A phenylalanine on a beta strand, next to a helix rich in charged side chains, is the landmark of the site studied here. It belongs to an addiction module toxin of the HicA family, and the binder is a 116-residue nanobody.

Target sequence: MSSVDYSRLRSLAARRLIRALLDEGFLFVRQRGSHRRYAHPDGRRVTVPFTRSGETFAAGTLKSIIELQAKWSGEDLQRMGLL

Starting nanobody: QLQLVESGGGLVQAGGSMRLSCAASGSVRYYATGWHRQAPGKQRELVAAIGIRRASLDDSVKGRFTISRDNTKNTVYLQMNSLKVEDTAVYYCARVGVVLEPHLYWGQGTQVTVSS

The two are predicted to dock like this:
């Protein structure tokens, strides 16, 4: 299994990440300020910083969202069309 | 404006089955629908969700509940089989209408009571 190449994800817009969360069974819970919270029935929760739809993420933030919060692998990202 | 109407709740014996429906009025585009439940004295919990690609279920209901969609009727269903007394709750559907400006639309809830 190859590691995720986050250089290909640097231009991932917030709207695309949020759409991927919704497509994968996460549901919007609430927004407080610039933070949107999503929950999955299996107990996963993801917080997405969001101020504008076209904004991108710092690499560490994106890695946290993908690996720690959503728990997506490189295979998952390929299946979702994000890689 | 989107309106959600839950139906299908009621009283059922343990081991029985029931199907809940979440019908939407209007043609509002949406990305995901979730079923939540709230048992007496407990917090509301998300038990099932269906997005464009996937359905997802809480571990406590996997194998017993199925979530599905009929886009021609703008309706999402929760099929509940092998019901247990602990499934007793008010069930609410909720929908996320748009990605960029998410609005969470809630139904009024439908009571499900499972008797032993």
């Amino acid at each position: 299994m190859s590691s995720v190449d986050y250089s290909r994800l640097r231009s991932l817009a917030a709207r695309r990440l949020i759409r991927a969360l919704l497509d994968e069974g996460f549901l919007f819970v609430r927004q407080r300020g610039s933070h949107r919270r999503y929950a999955h029935p299996d107990g996963r929760r993801v917080t997405v910083p969001f101020t504008r739809s076209g904004e991108t993420f710092a690499a560490g933030t994106l890695k946290s969202i993908i690996e720690l919060q959503a728990k997506w692998s490189g295979e998952d990202l390929q299946r979702m069309g994000l890689l | 404006q989107l309106q959600l109407v839950e139906s299908g709740g009621g009283l059922v014996q343990a081991g029985g089955s029931m199907r809940l429906s979440c019908a939407a009025s209007g043609s509002v585009r949406y990305y995901a629908t979730g079923w939540h439940r709230q048992a007496p004295g407990k917090q509301r919990e998300l038990v099932a969700a269906i997005g464009i690609r996937r359905a997802s279920l809480d571990d406590s209901v996997k194998g017993r509940f199925t979530i599905s969609r009929d886009n021609t009727k703008n309706t999402v269903y929760l099929q509940m089989n092998s019901l247990k007394v602990e499934d007793t709750a008010v069930y609410y559907c909720a929908r996320v209408g748009v990605v960029l400006e998410p609005h969470l639309y809630w139904g009024q809830g439908t009571q499900v009571t499972v008797s032993s």

Every structure here, and every gain, loss or tie, is computed rather than measured. Residues are numbered sequentially along each chain, with no antibody numbering scheme. All mutations are in the binder, and each candidate is built from and compared with the incumbent, the best design so far.

## Candidate 1

Does Thr33Leu/Leu104Ile weaken or strengthen predicted binding? Neither; it holds about steady, and the starting design remains the incumbent.

The starting nanobody has no reliable placement on the target, so there are no earlier contacts to compare. In the variant, Leu33 in CDR1 grazes target Leu27, and Ile104 in CDR3 rests against target Phe28 and Val29. These hydrophobic contacts look reasonable but bring no clear advantage.

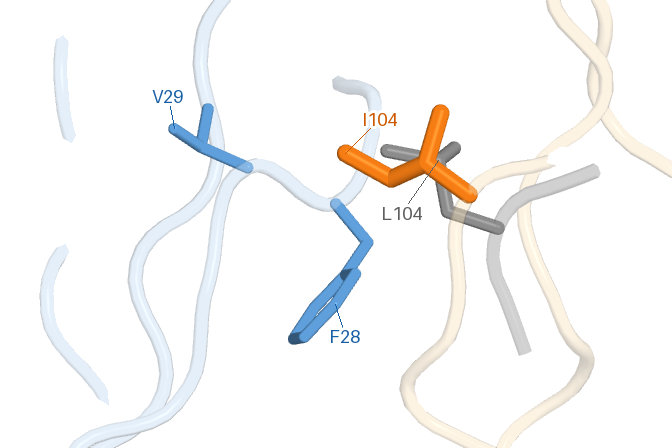
Leu104Ile beside target Phe28 and Val29, with the old side chain gray, the new one orange and target residues blue. Here and below, any dashes link polar atoms that lie close in one sampled model; some don't hold up in repeat predictions, and the text doesn't count them.

## Candidate 2

Is Val96Thr worth pursuing? Yes, it is predicted to bind far better, and it becomes the incumbent.

The binder now has a well-defined pose. Thr96 in CDR3 lies against target Leu22, Leu27 and Phe28 and hydrogen-bonds to the backbone of that phenylalanine. Threonine keeps valine's branched shape while trading a methyl for a hydroxyl, which probably suits a spot where greasy side chains surround an exposed piece of polar backbone.

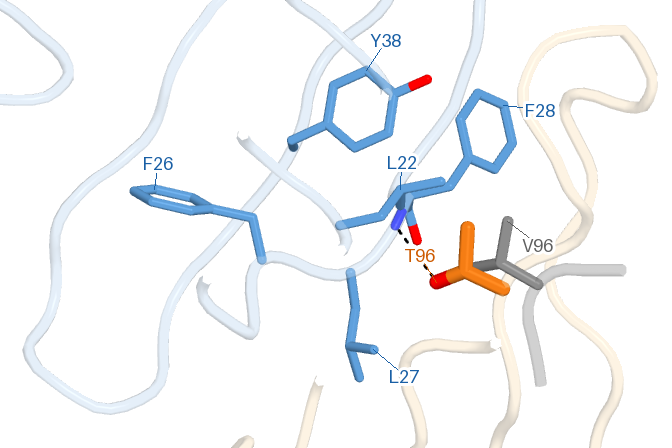
Val96Thr among target Leu22, Phe26, Leu27, Phe28 and Tyr38.

## Candidate 3

Say we engineer Ile52Tyr into the binder. Gain, loss, or no real change? A predicted gain, and the mutation is carried forward.

Ile52 in CDR2 leans on Asp23 in the target's helix, and their backbones share a hydrogen bond. Tyr52 keeps the packing without that bond, while binder Arg53 loses its hydrogen bond to the backbone of target Met80. These contacts do not explain the improvement.

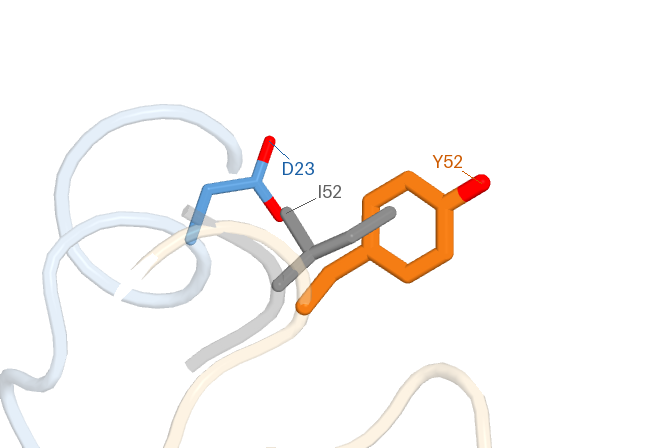
Ile52Tyr next to target Asp23.

## Candidate 4

Suppose someone swaps in Thr96Leu. Would that be an upgrade? No, it is a large predicted downgrade, and Thr96 stays.

The threonine fits against target Leu22 and Phe28 and bonds to the latter's backbone. With leucine, no dependable pose emerges. Leucine is bulkier and lacks the hydroxyl, and since valine also fares poorly here, the position seems to need polarity as well as compactness.

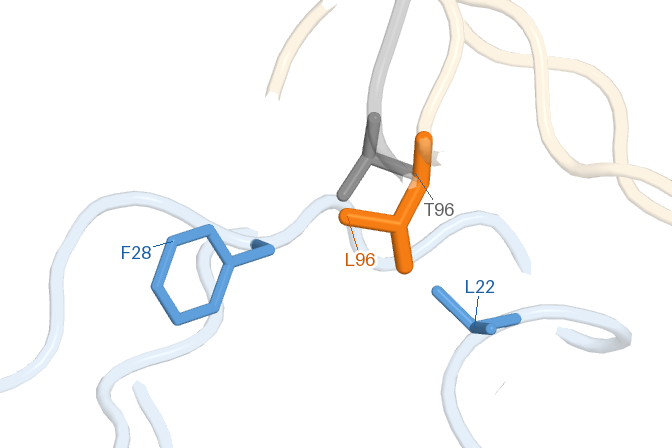
Thr96Leu with target Leu22 and Phe28.

## Candidate 5

Is predicted binding impaired by Gly34Met? Yes, severely, so the incumbent stands.

Gly34 in CDR1 only skims target Leu27, and with methionine there the binder's placement becomes uncertain. A faint contact need not mean spare room: a long side chain may crowd the target's strand or the nanobody's own structure.

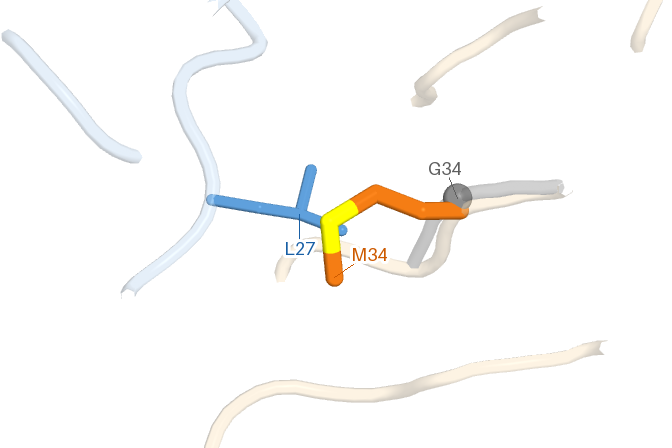
Gly34Met near target Leu27, with the variant laid onto the earlier design's pose.

## Candidate 6

Does Tyr52Leu/Val99Ile weaken or strengthen modelled binding? It weakens it greatly, and neither mutation is kept.

Leu52 still meets target Asp23. In CDR3, Ile99 retains valine's contacts with target Arg15, Ile18 and Arg19, and its backbone still bonds to target Arg36, but it loses target Phe50. The hydrogen bond from binder Tyr30's backbone to target Arg19 also goes. The altered shapes may unsettle the fit along the helix, though this pair cannot show which mutation is responsible.

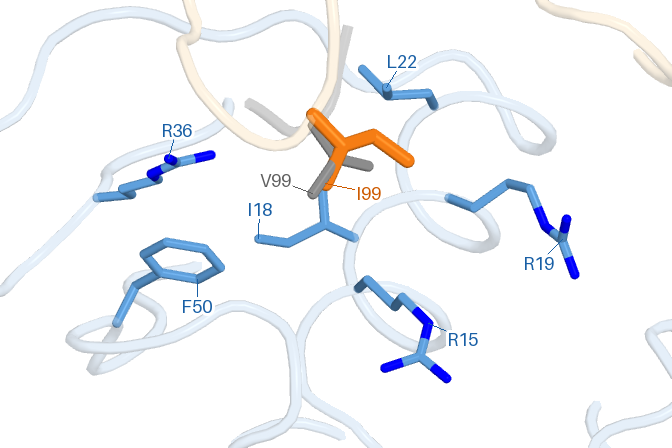
Val99Ile amid target Arg15, Ile18, Arg19, Leu22, Arg36 and Phe50.

## Candidate 7

Is the Tyr52Asn/Arg54His variant worth pursuing? No, it is expected to bind worse, and it is set aside.

Asn52 adds hydrogen bonding to target Asp23, including a link between backbones. His54 keeps arginine's backbone bond to that residue and its packing against target Glu24, but gives up the salt bridge to the glutamate. Losing that charge pair may outweigh both the new bonds and the relief of repulsion from target Arg79.

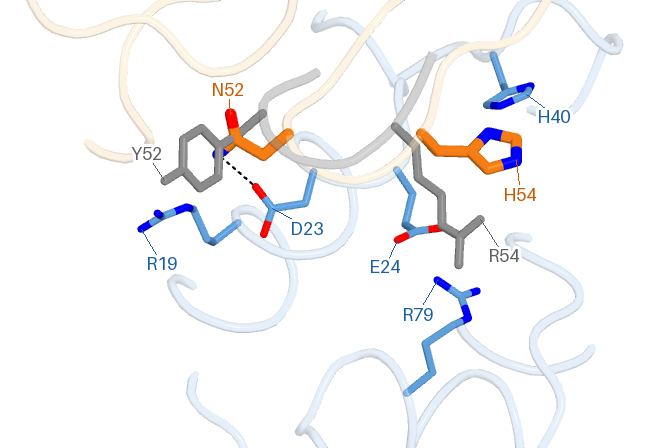
Tyr52Asn/Arg54His with target Arg19, Asp23, Glu24, His40 and Arg79.

## Candidate 8

Say we introduce Val98Gly/Leu104Thr. Gain, loss, or no real change? A computed gain, and both CDR3 mutations join the incumbent.

Position 98 brushes target Leu22 before and after. Leu104 makes only glancing contact with target Leu27 and Phe28, whereas Thr104 hydrogen-bonds to the Phe28 backbone. Binder Val99 meanwhile loses contact with target Phe50. Another hydroxyl along the strand is a plausible benefit, but glycine may also help the loop settle, and their effects cannot be separated.

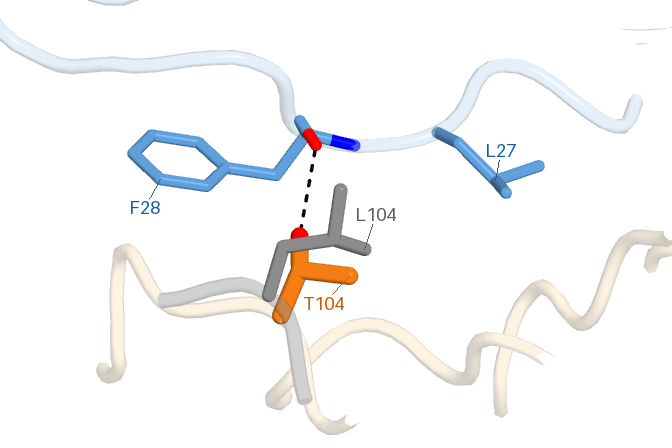
Leu104Thr beside target Leu27 and Phe28.

## Candidate 9

Suppose Tyr30Met is swapped in. Would that be an upgrade? No, the prediction is a steep downgrade, so Tyr30 remains.

The backbone of Tyr30 in CDR1 hydrogen-bonds to target Arg19, while Met30 has no lasting contact. Binder Ala32 also leaves target Leu27, although binder Leu46 and Val99 pick up target Leu27 and Phe50, respectively. Because the lost bond comes from the backbone, the aromatic ring may act indirectly by shaping CDR1.

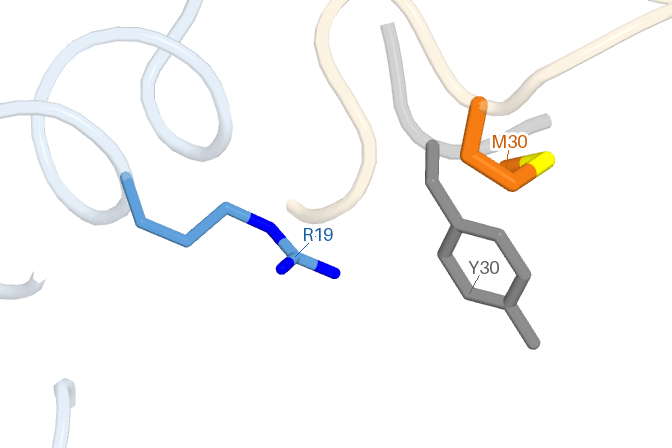
Tyr30Met near target Arg19.

## Candidate 10

Is modelled binding impaired by Tyr52Phe? Yes, heavily, and the tyrosine is retained.

In this incumbent, Tyr52 both rests on target Asp23 and shares a backbone hydrogen bond with it. Phe52 keeps only the packing. Binder Tyr30 and Ala32 let go of target Arg19 and Leu27, while binder Leu46 and Val99 gain the same contacts as in the previous candidate. Only a hydroxyl has been removed, so it may help organize the loops, though it has no evident bonding partner on the target.

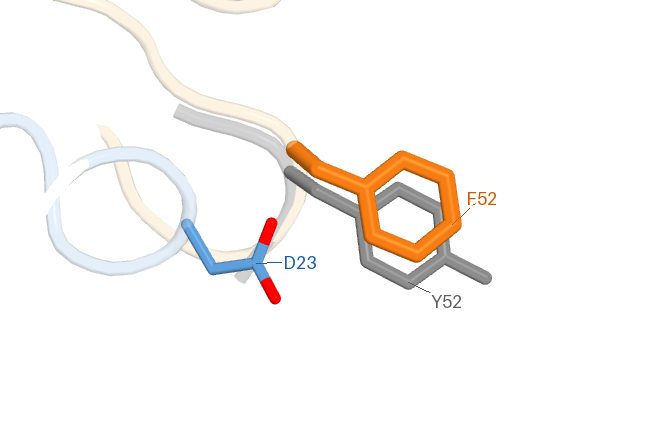
Tyr52Phe next to target Asp23.

## Candidate 11

Does Arg53Leu weaken or strengthen predicted binding? Neither; it is roughly level, and the incumbent keeps Arg53.

This CDR2 arginine forms a salt bridge with target Asp23, touches target Met80 and bonds to the backbone of target Arg79. Leucine gives those up but preserves the packing and backbone hydrogen bond with target Asp23. The main chain seems to matter more here than the charge.

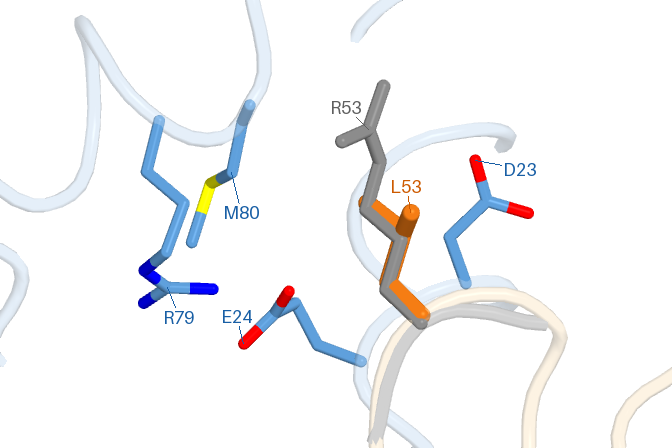
Arg53Leu with target Asp23, Glu24, Arg79 and Met80.

## Candidate 12

Is Gly51Pro/Arg53Phe worth pursuing? No, its computed binding is far worse, and both mutations are dropped.

Gly51 in CDR2 sits lightly against target Leu22, Asp23 and Gly25, near where Arg53 grips the aspartate. The variant finds no convincing pose. Since position 53 tolerates leucine, proline's rigid backbone is a natural suspect, but the bulky phenylalanine could also be responsible.

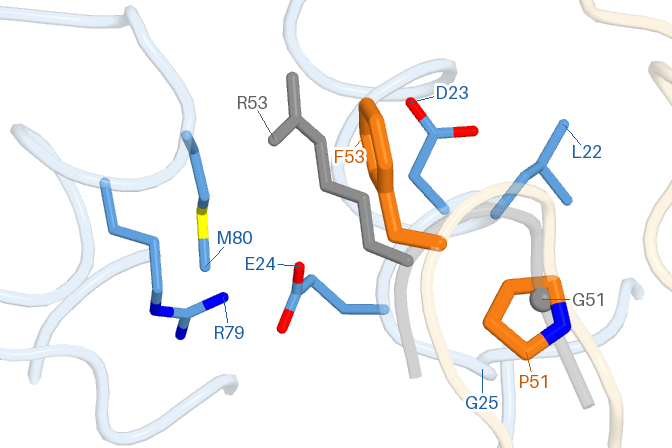
Gly51Pro/Arg53Phe with target Leu22 through Gly25, Arg79 and Met80.

## Candidate 13

Say we build in Val99Pro. Gain, loss, or no real change? A predicted loss, so Val99 stays.

Proline keeps valine's packing against target Arg15, Ile18 and Arg19 and its backbone bond to target Arg36. It even adds target Leu22, while binder Leu46 and Ala49 reach target Leu27. The contacts do not account for the loss; perhaps the ring strains CDR3.

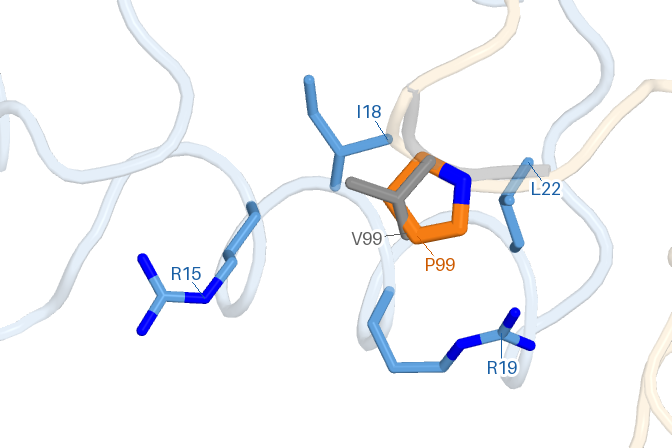
Val99Pro against target Arg15, Ile18, Arg19 and Leu22.

## Candidate 14

Suppose someone swaps in Leu100Glu/Glu101Asp. Would that be an upgrade? No, it is predicted to be more of a wash, and the incumbent is unchanged.

Leu100 in CDR3 grazes target Arg36, Phe50 and Ser53, whereas Glu100 hydrogen-bonds to that serine. Shortening Glu101 to aspartate removes a faint contact with target Arg36. Both positions probably lie at the rim, where competition from water makes a new hydrogen bond worth little.

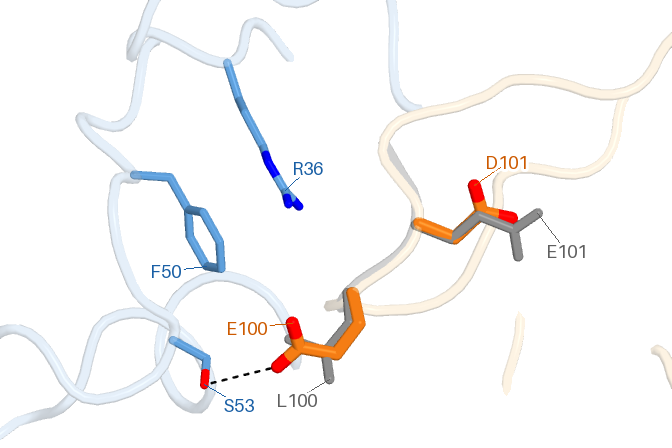
Leu100Glu/Glu101Asp near target Arg36, Phe50 and Ser53.

## Candidate 15

Is computed binding impaired by His103Val? Yes, sharply, and His103 is kept.

The CDR3 histidine just brushes target Phe28. Valine nestles against target Leu27 and Val29 and pairs its backbone with that of target Phe28, but the whole pose shifts. Binder Tyr30 and Ala32 lose their contacts, and binder Arg53 approaches the like-charged target Arg19. Those costs apparently exceed the gains, which also include new contacts from binder Leu46 and Arg54.

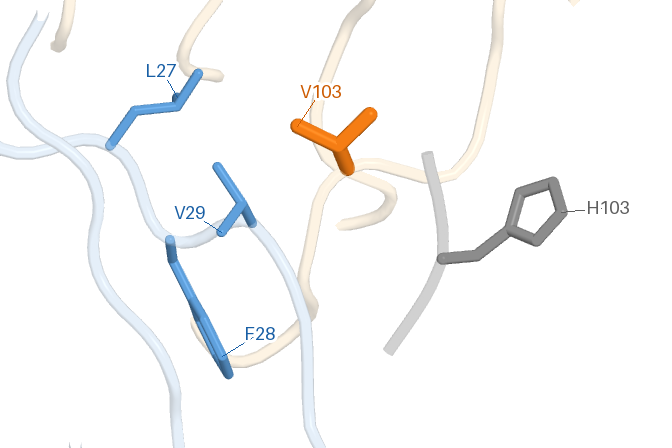
His103Val with target Leu27, Phe28 and Val29, the old binder laid onto the new pose.

## Candidate 16

Does Pro102Trp/His103Trp weaken or strengthen expected binding? It weakens it greatly, leaving the incumbent in place.

Pro102 in CDR3 tucks against target Phe28, Gln31 and Arg36, with His103 making light contact alongside. With tryptophans at both positions, the binder has no settled placement. Their bulk may not fit, and removing proline may also loosen the loop.

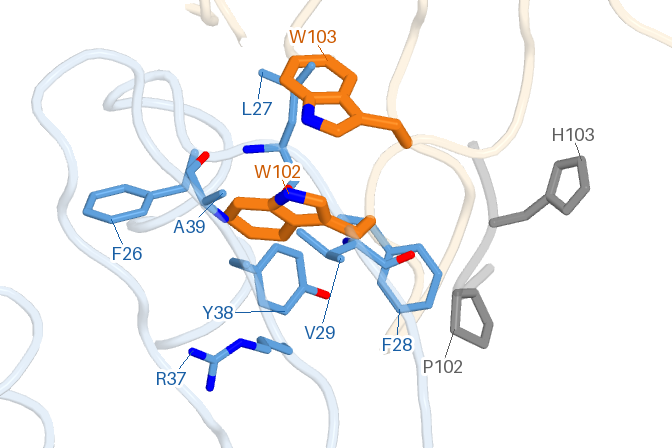
Pro102Trp/His103Trp with target Phe26 through Val29 and Arg37 through Ala39.

## Candidate 17

Is the Ala32Val variant worth pursuing? No, it is modelled to bind far worse, and Ala32 stays.

This CDR1 alanine fits against target Leu22 and Leu27, and valine additionally reaches target Gly25 and Phe26. However, binder Ala49 loses target Gly25, and binder Tyr52 loses its backbone bond to target Asp23. The extra methyl groups may wedge CDR2 away from the target.

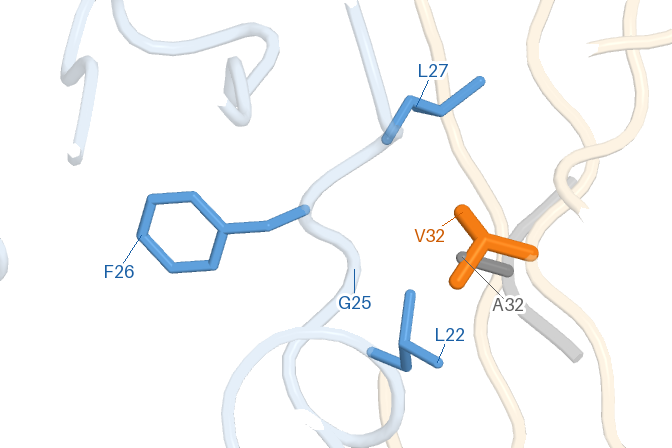
Ala32Val among target Leu22, Gly25, Phe26 and Leu27.

## What the target asks of a binder

The best design overall carries Ile52Tyr/Val96Thr/Val98Gly/Leu104Thr. It has a confidently modelled interface and is predicted to bind far better than the start.

Final nanobody: QLQLVESGGGLVQAGGSMRLSCAASGSVRYYATGWHRQAPGKQRELVAAIGYRRASLDDSVKGRFTISRDNTKNTVYLQMNSLKVEDTAVYYCARTGGVLEPHTYWGQGTQVTVSS

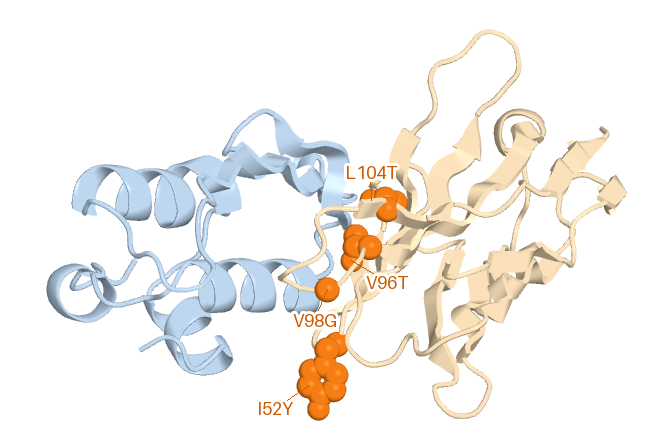
The final complex, with the target pale blue, the binder pale orange and the side chains that differ from the start as orange spheres.

Along the target strand bearing Leu27 and Phe28, the predictions favor compact side chains with a hydroxyl. Binder Thr96 has the clearest support, although in the final design it supplies packing while Thr104 makes the hydrogen bond to the target backbone. Binder Pro102 covers the same phenylalanine, and Leu46, Ala49 and Ser56 extend the interface around target Pro41.

Along the helix, they favor tyrosines at binder positions 30 and 52, valine at 99, and a CDR2 backbone positioned to bond with target Asp23. A positive charge at binder position 54, facing target Glu24, appears useful, while positions 53, 100 and 101 tolerate some change.

The predictions disfavor added bulk at binder Ala32, Gly34 and Thr96, proline at 99, valine at 103 and paired tryptophans at 102 and 103. Above all, they favor keeping the three loops seated together, since extra contacts at one position repeatedly fail to make up for those lost at another.